The target is a bacterial ABM domain-containing protein, and the binder is an antibody Fv.

Target sequence: MILVTGSAIARQDSIDEVRRLSLEHVQRSRAEPGCISHAVHVDCENPLKFVFIEQWADRAALLAHFAVPASRGFARALQALVSEPTTLEVYDAARMTGL

Starting design: VH: QVQLQESGAELVRPGASVKLSCKASGYTYTDYEMNWVKQRPGQGLEWIGNIVATYDTTNYNQKFKDKATLTVDKSSNTAYIQLSSPTSEDSAVYYCTRYVEKHDYWGQGTTLTVSA VL: DIQLTQSPALMSASPGEKVTMTCSASSSVFRVYWYQQKPRSSPKPWIYLVSNLVSGVPARFSGSGSGTSYSLTISSMEAEDAATYYCQQSLFLPATFGGGTKLELK

Predicted complex (target, then binder):
Amino acid sequence: MILVTGSAIARQDSIDEVRRLSLEHVQRSRAEPGCISHAVHVDCENPLKFVFIEQWADRAALLAHFAVPASRGFARALQALVSEPTTLEVYDAARMTGL
Amino acid sequence: QVQLQESGAELVRPGASVKLSCKASGYTYTDYEMNWVKQRPGQGLEWIGNIVATYDTTNYNQKFKDKATLTVDKSSNTAYIQLSSPTSEDSAVYYCTRYVEKHDYWGQGTTLTVSA
Amino acid sequence: DIQLTQSPALMSASPGEKVTMTCSASSSVFRVYWYQQKPRSSPKPWIYLVSNLVSGVPARFSGSGSGTSYSLTISSMEAEDAATYYCQQSLFLPATFGGGTKLELK
């Protein structure tokens, strides 16, 4: 299972646009093959900070997601709306049992 | 069939602004991004920036932010790059590229020569 | 900015030899694209999403890698494979290219 975390810090004048585009993106992505979950959150301590948390079945599903034109277009548009570079971290992860 | 037709070679004097074009055919311009890439003679490739027509957004490589201006005319499916105050460092081949589904499609390149 | 370092910068191979060239990223990029460029021609897309061949690319080509380390392999060199090969990442902006590997026929 692949865990992805991402962040975007919106400019003050772009917060509503970032929210709108992020919701469209996560809702579209949930229908993709191998998407276990895809959600966007606002940081309670920084209302400009959007946090993406994603789970993908495998590496192939994530690579296919990166190739979706609408997903690429969203990522490009987001870069124009932030005050600093977006972040993306990808982990090979497994749910722990017996914890 | 995706095709990108770039404008013809340009010879300009230093400081004379120049505008290069890239006409797309095979689908609407508003659905995907258009990128511009610079290649100086005998050298590698540099990404200049993109325009994402669907979202009316542009992104620039910081190296080119004060040099290049990217625009699009959606009605003619034509993207433009305008180079301000060109110098000999701007002499290069300029490519437009467009991502369609799996990979980029490339124009044939426009050679810009900035004379001394 | 993410730097892509291609190795070697220049290499030669005889017909039939196996060729391997590498692309190393300064941080994880998760995917790369490969381009072939011959003199006086535009770069041609060659391999997309690490390992998928663009239509018309001969089956002797393959791509592999993950994280920061990627490679392009030719299982058996042919004369037409002499070219410069570039890797690219475009997940993070600015999009960046490697410096290229020039492959010559020995």

The site is mostly helical, running through Phe66, Ala67, Pro69, Arg72, Gly73, Arg76, Ala77 and Ala80, with Leu88 and Val90 on a strand alongside. Binder residues carry H: or L: for the heavy or light chain, target residues have no prefix, and numbering is sequential along each chain. All structures and binding effects here are computed, not measured.

Round 1 swaps H:Tyr32 to Asn and L:Ser90 to Asp, and the pair is a predicted improvement. In CDR-L3, the serine hydrogen-bonded to Arg72, whereas the aspartate forms salt bridges with both Arg72 and Arg76 and keeps the backbone hydrogen bond to Arg76. In CDR-H1, the asparagine only grazes Pro69, where the tyrosine rested. Charge pairing is the likelier source of the gain, though neither swap is tested alone. Both enter the baseline.

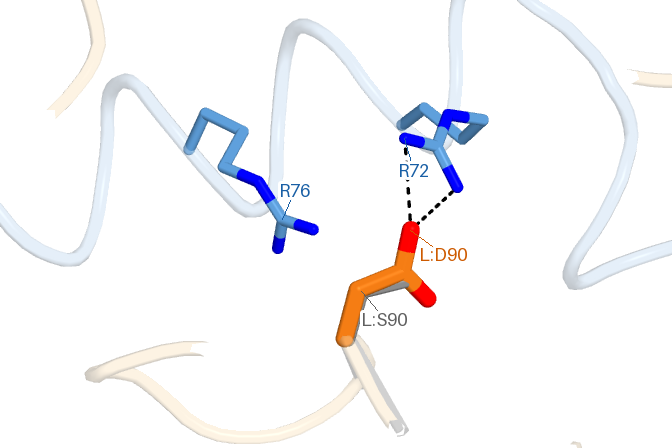
L:Ser90 to Asp beside Arg72 and Arg76, with the old side chain gray, the new one orange and target residues blue. Only one of the repeated predictions is pictured each time, with dashes for its possible hydrogen bonds; the discussion ignores those that don't recur across predictions.

Introduced in round 2, L:Phe30 to Met is a neutral change for predicted binding. The CDR-L1 phenylalanine lay against Val90, and the flexible methionine reaches Leu63 and Phe66 as well. This greasy patch seems to accept either side chain, and the phenylalanine stays.

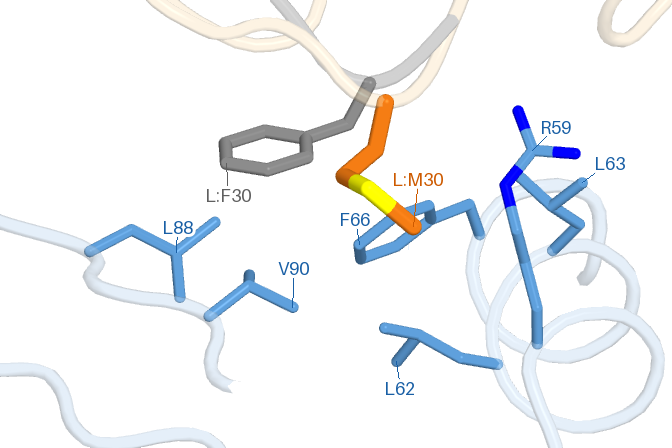
L:Phe30 to Met near Leu63, Phe66, Leu88 and Val90.

In round 3's L:Leu91 to Arg variant, the modelled hold on the target is weaker. The CDR-L3 leucine touched both Phe66 and Leu88. Arginine keeps Leu88 and hydrogen-bonds to Thr86, but leaves Phe66, while neighboring L:Asp90 loses its backbone bond to Arg76. The new polar contacts apparently cannot replace the leucine's hydrophobic fit.

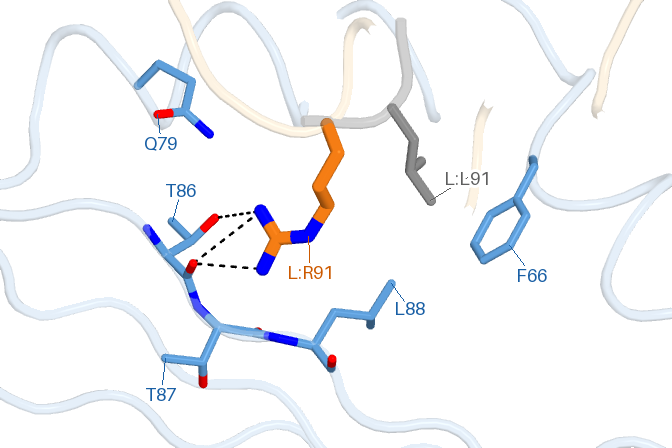
L:Leu91 to Arg among Phe66, Thr86 and Leu88.

With H:Tyr99 to Ser in round 4, predicted binding suffers. The CDR-H3 tyrosine lay against Arg72 and hydrogen-bonded to the Ala67 backbone. Serine offers a hydrogen bond to Arg72 but is probably too short to do either of the ring's jobs.

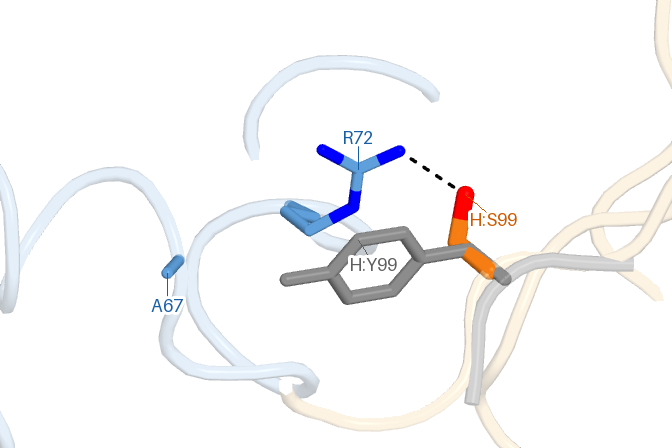
H:Tyr99 to Ser near Ala67 and Arg72.

Once L:Val50 to Trp and L:Leu91 to Asp are made in round 5, the computed interaction is undermined. The CDR-L2 tryptophan settles against Arg59 and Leu63, where valine only brushed Arg59. The aspartate, however, makes no lasting contact, and L:Arg31 and L:Asp90 each lose a hydrogen bond. Giving up the leucine's contacts with Phe66 and Leu88 is a plausible cause, though the tryptophan may contribute.

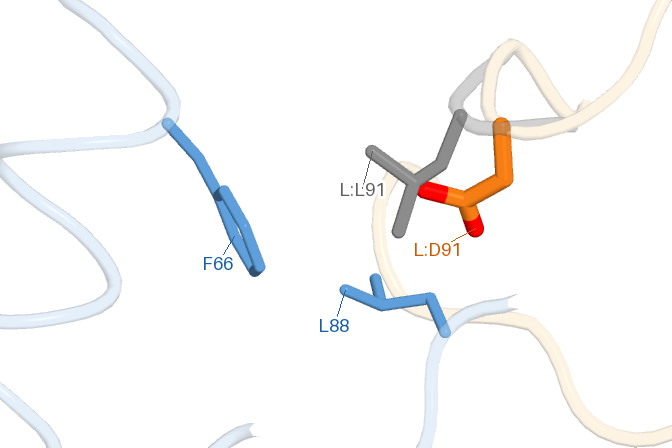
L:Leu91 to Asp beside Phe66 and Leu88.

Round 6, H:Tyr99 to Glu, leaves predicted affinity far below the baseline. Glutamate stays against Arg72 and adds a salt bridge to it, but loses the bond to Ala67. Arg72 already pairs with H:Glu33 and L:Asp90, so a third acid may crowd like charges while sacrificing the ring.

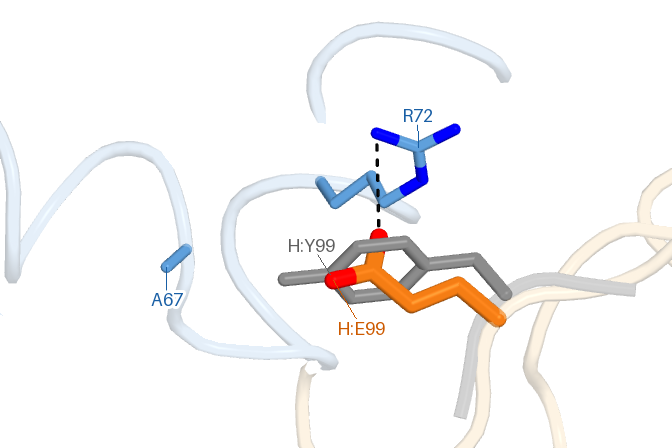
H:Tyr99 to Glu near Ala67 and Arg72.

Round 7 combines L:Asp90 to Asn with L:Leu91 to Ile, a predicted setback. Asparagine keeps the backbone bond to Arg76 but forfeits both salt bridges, although H:Asp104 picks up one with Arg72. The branched isoleucine holds Leu88 and misses Phe66. Either the lost charge or the altered shape could be responsible.

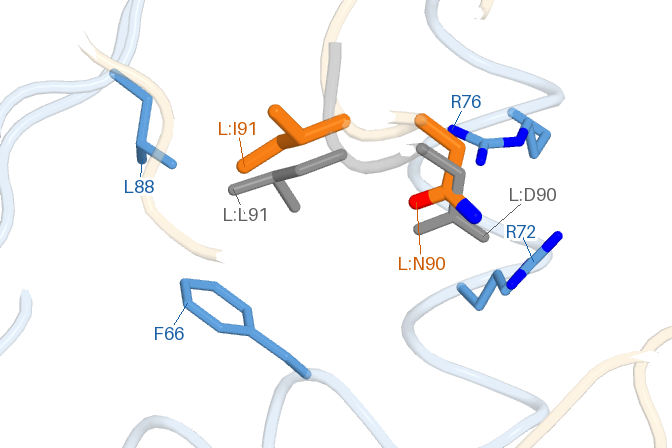
L:Asp90 to Asn and L:Leu91 to Ile, with Phe66, Arg72, Arg76 and Leu88.

Brought in together in round 8, H:Asp31 to Leu and L:Leu91 to Lys set modelled binding back. The CDR-H1 aspartate had no stable partner, and its replacement reaches Pro69 and Gly73. Lysine retains Phe66 but drops Leu88. The swaps are not separated, yet every replacement for L:Leu91 so far loses at least one of those two residues, suggesting that spanning both matters in this baseline.

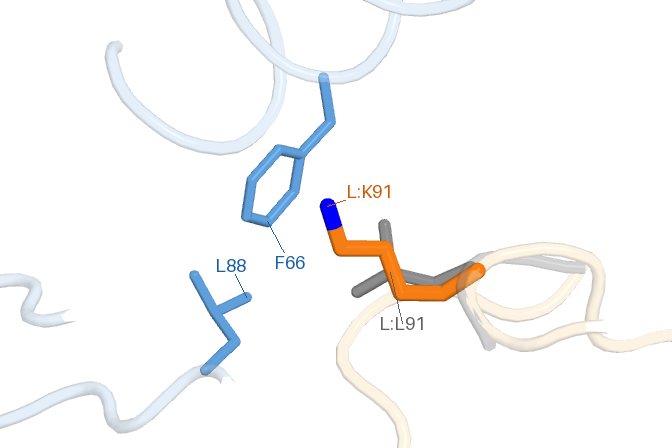
L:Leu91 to Lys beside Phe66 and Leu88.

Round 9's variant, H:Glu33 to Asp with L:Asp90 to Tyr, has a much weaker predicted hold. The shorter CDR-H1 acid preserves the salt bridges to Arg72 and Arg76. Tyrosine leans on both arginines but cannot balance their charge, and L:Leu91 slips off Phe66. That points toward the bulky, neutral tyrosine, without clearing the other swap.

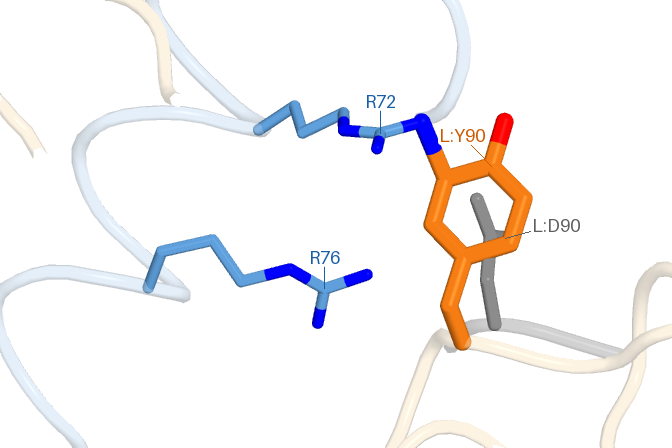
L:Asp90 to Tyr against Arg72 and Arg76.

For L:Phe30 to Val with L:Phe92 to Ile in round 10, computed binding declines. Valine still meets Val90 and adds Phe66. The CDR-L3 isoleucine abandons Leu88 and only skims Gln79 and Thr86, and L:Arg31 loses its bond to the Phe66 backbone. Two smaller side chains probably cover the strand less well than two rings.

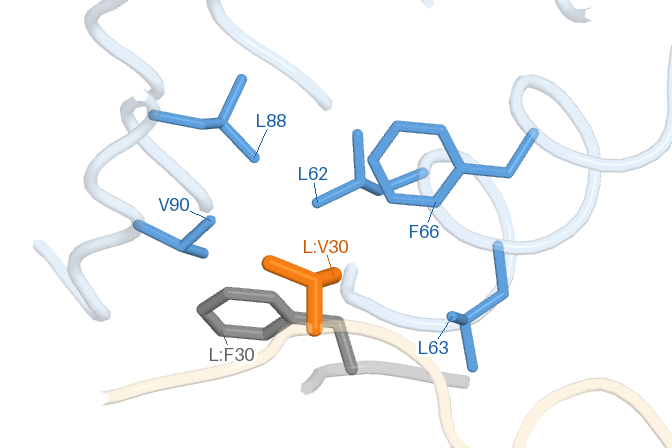
L:Phe30 to Val near Phe66, Leu88 and Val90.

Once round 11 swaps H:Tyr55 to Glu and H:Tyr99 to Leu, the predicted interaction is badly undermined. The variant cannot be placed reliably on the target, so its contacts are unknown. The CDR-H2 tyrosine covered Leu21, Gly73 and Ala77, a nonpolar surface that probably suits a charge poorly, and leucine has no hydroxyl to offer Ala67. Either swap could account for the loss.

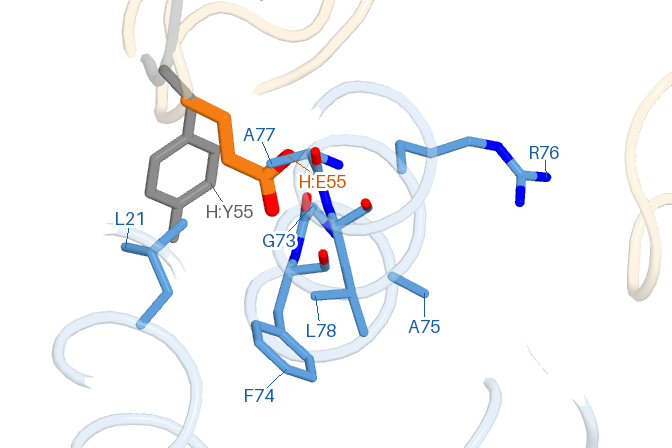
H:Tyr55 to Glu near Leu21, Gly73 and Ala77, with the variant laid onto the earlier design's pose.

Round 12, H:Asp31 to Val with L:Phe30 to Tyr, raises predicted affinity over the baseline. Valine contacts Gly73 where the aspartate was idle, and tyrosine extends the ring's coverage from Val90 to Leu88. Elsewhere, H:Asn35 gains a hydrogen bond to Arg76. Better coverage of nonpolar surface may explain the gain, but the credit cannot be divided. Both swaps join the baseline.

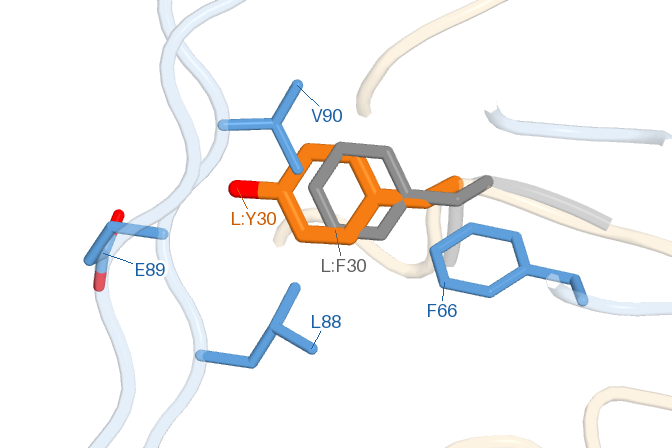
L:Phe30 to Tyr beside Leu88, Glu89 and Val90.

Round 13, H:Thr57 to Asp, is a large predicted setback, and no trustworthy binding position emerges. The CDR-H2 threonine sat against Ala77 and Ala80. Their methyl groups offer a carboxylate no partner, so the likely cost is stripping water from an unpaired charge.

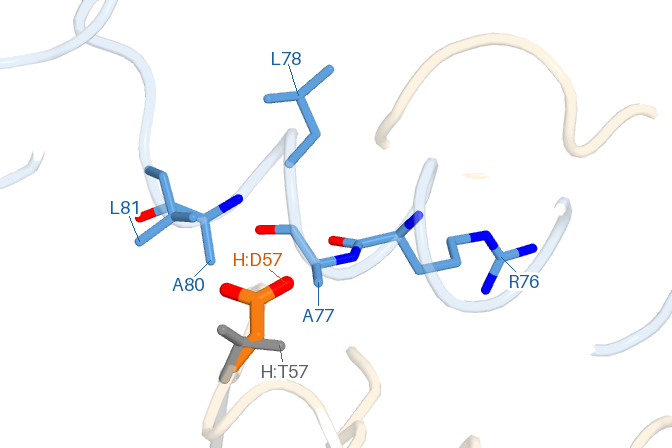
H:Thr57 to Asp near Ala77 and Ala80, with the variant laid onto the earlier design's pose.

Introduced in round 14, L:Val50 to Phe and L:Leu93 to Trp are a severe setback for modelled binding. Phenylalanine trades a glancing touch on Arg59 for contact with Leu63. The CDR-L3 tryptophan keeps Gln79 but loses the leucine's contact with Arg76, and L:Asp90 loses its backbone bond there. Extra bulk may disturb the fit around Arg76, though both variants with a ring at L:50 fare worse, so that swap is also suspect.

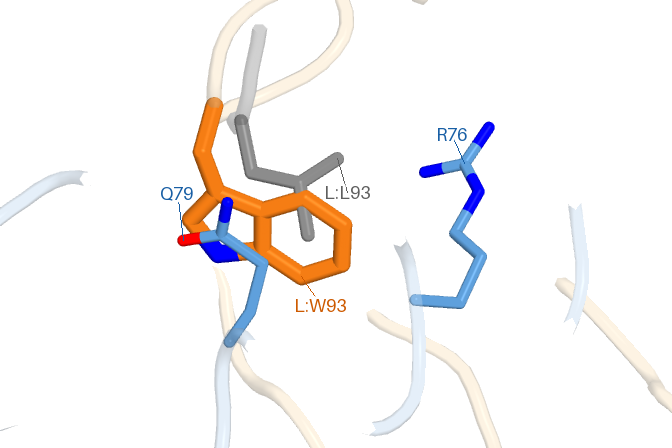
L:Leu93 to Trp beside Arg76 and Gln79.

In round 15's L:Arg31 to Thr variant, the predicted hold is stronger. The CDR-L1 arginine touched Phe66 and hydrogen-bonded to its backbone, but put a positive charge near Arg72 and Arg76. Threonine makes only light contact with Leu63 and Phe66. Relief of repulsion apparently outweighs the lost contacts, and the swap is kept.

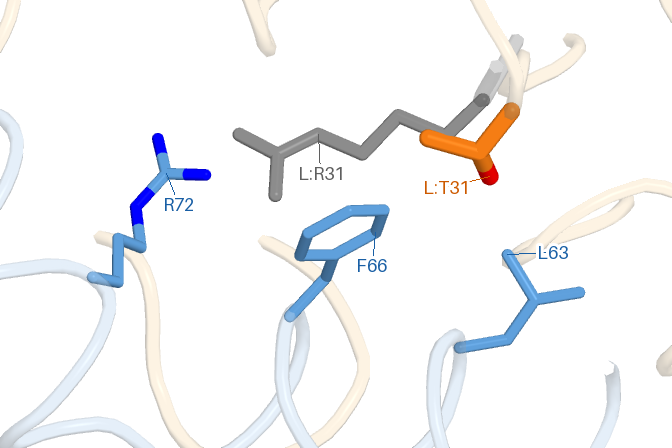
L:Arg31 to Thr near Leu63, Phe66 and Arg72.

The best design therefore carries H:Val31, H:Asn32, L:Tyr30, L:Thr31 and L:Asp90. It is predicted to bind far better than the start, with a confidently modelled interface.

Final design: VH: QVQLQESGAELVRPGASVKLSCKASGYTYTVNEMNWVKQRPGQGLEWIGNIVATYDTTNYNQKFKDKATLTVDKSSNTAYIQLSSPTSEDSAVYYCTRYVEKHDYWGQGTTLTVSA VL: DIQLTQSPALMSASPGEKVTMTCSASSSVYTVYWYQQKPRSSPKPWIYLVSNLVSGVPARFSGSGSGTSYSLTISSMEAEDAATYYCQQDLFLPATFGGGTKLELK

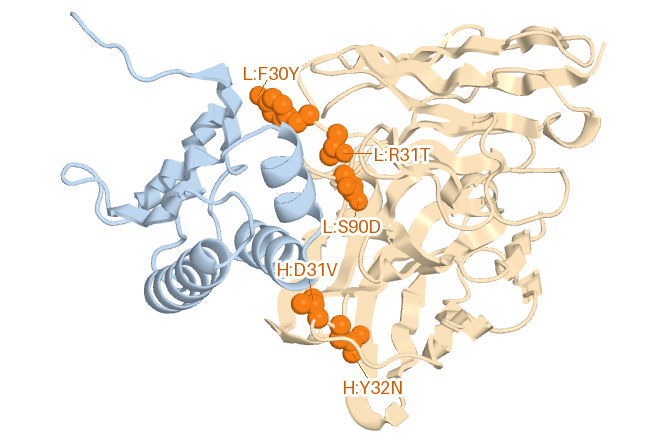
The whole final complex, with the target pale blue, the binder pale orange and the side chains that differ from the start as orange spheres.

The predictions favor a binder that meets Arg72 and Arg76 with acids at H:33 and L:90, and with a small neutral residue at L:31 in place of a competing positive charge. They also favor tyrosine at H:99, lying along Arg72 and bonding to the Ala67 backbone; an acid there fares badly despite its salt bridge.

Around this charged center, the favored side chains are uncharged and closely fitted: leucine at L:91 against Phe66, and threonine at H:57 against Ala77 and Ala80. Paired swaps give weaker support for tyrosine at H:55 over Leu21, Gly73 and Ala77, rings at L:30 and L:92 over Leu88 and Val90, and leucine at L:93 by Arg76 and Gln79. The predictions argue against charges on the nonpolar patches and, less surely, against added bulk at L:50, L:90 or L:93.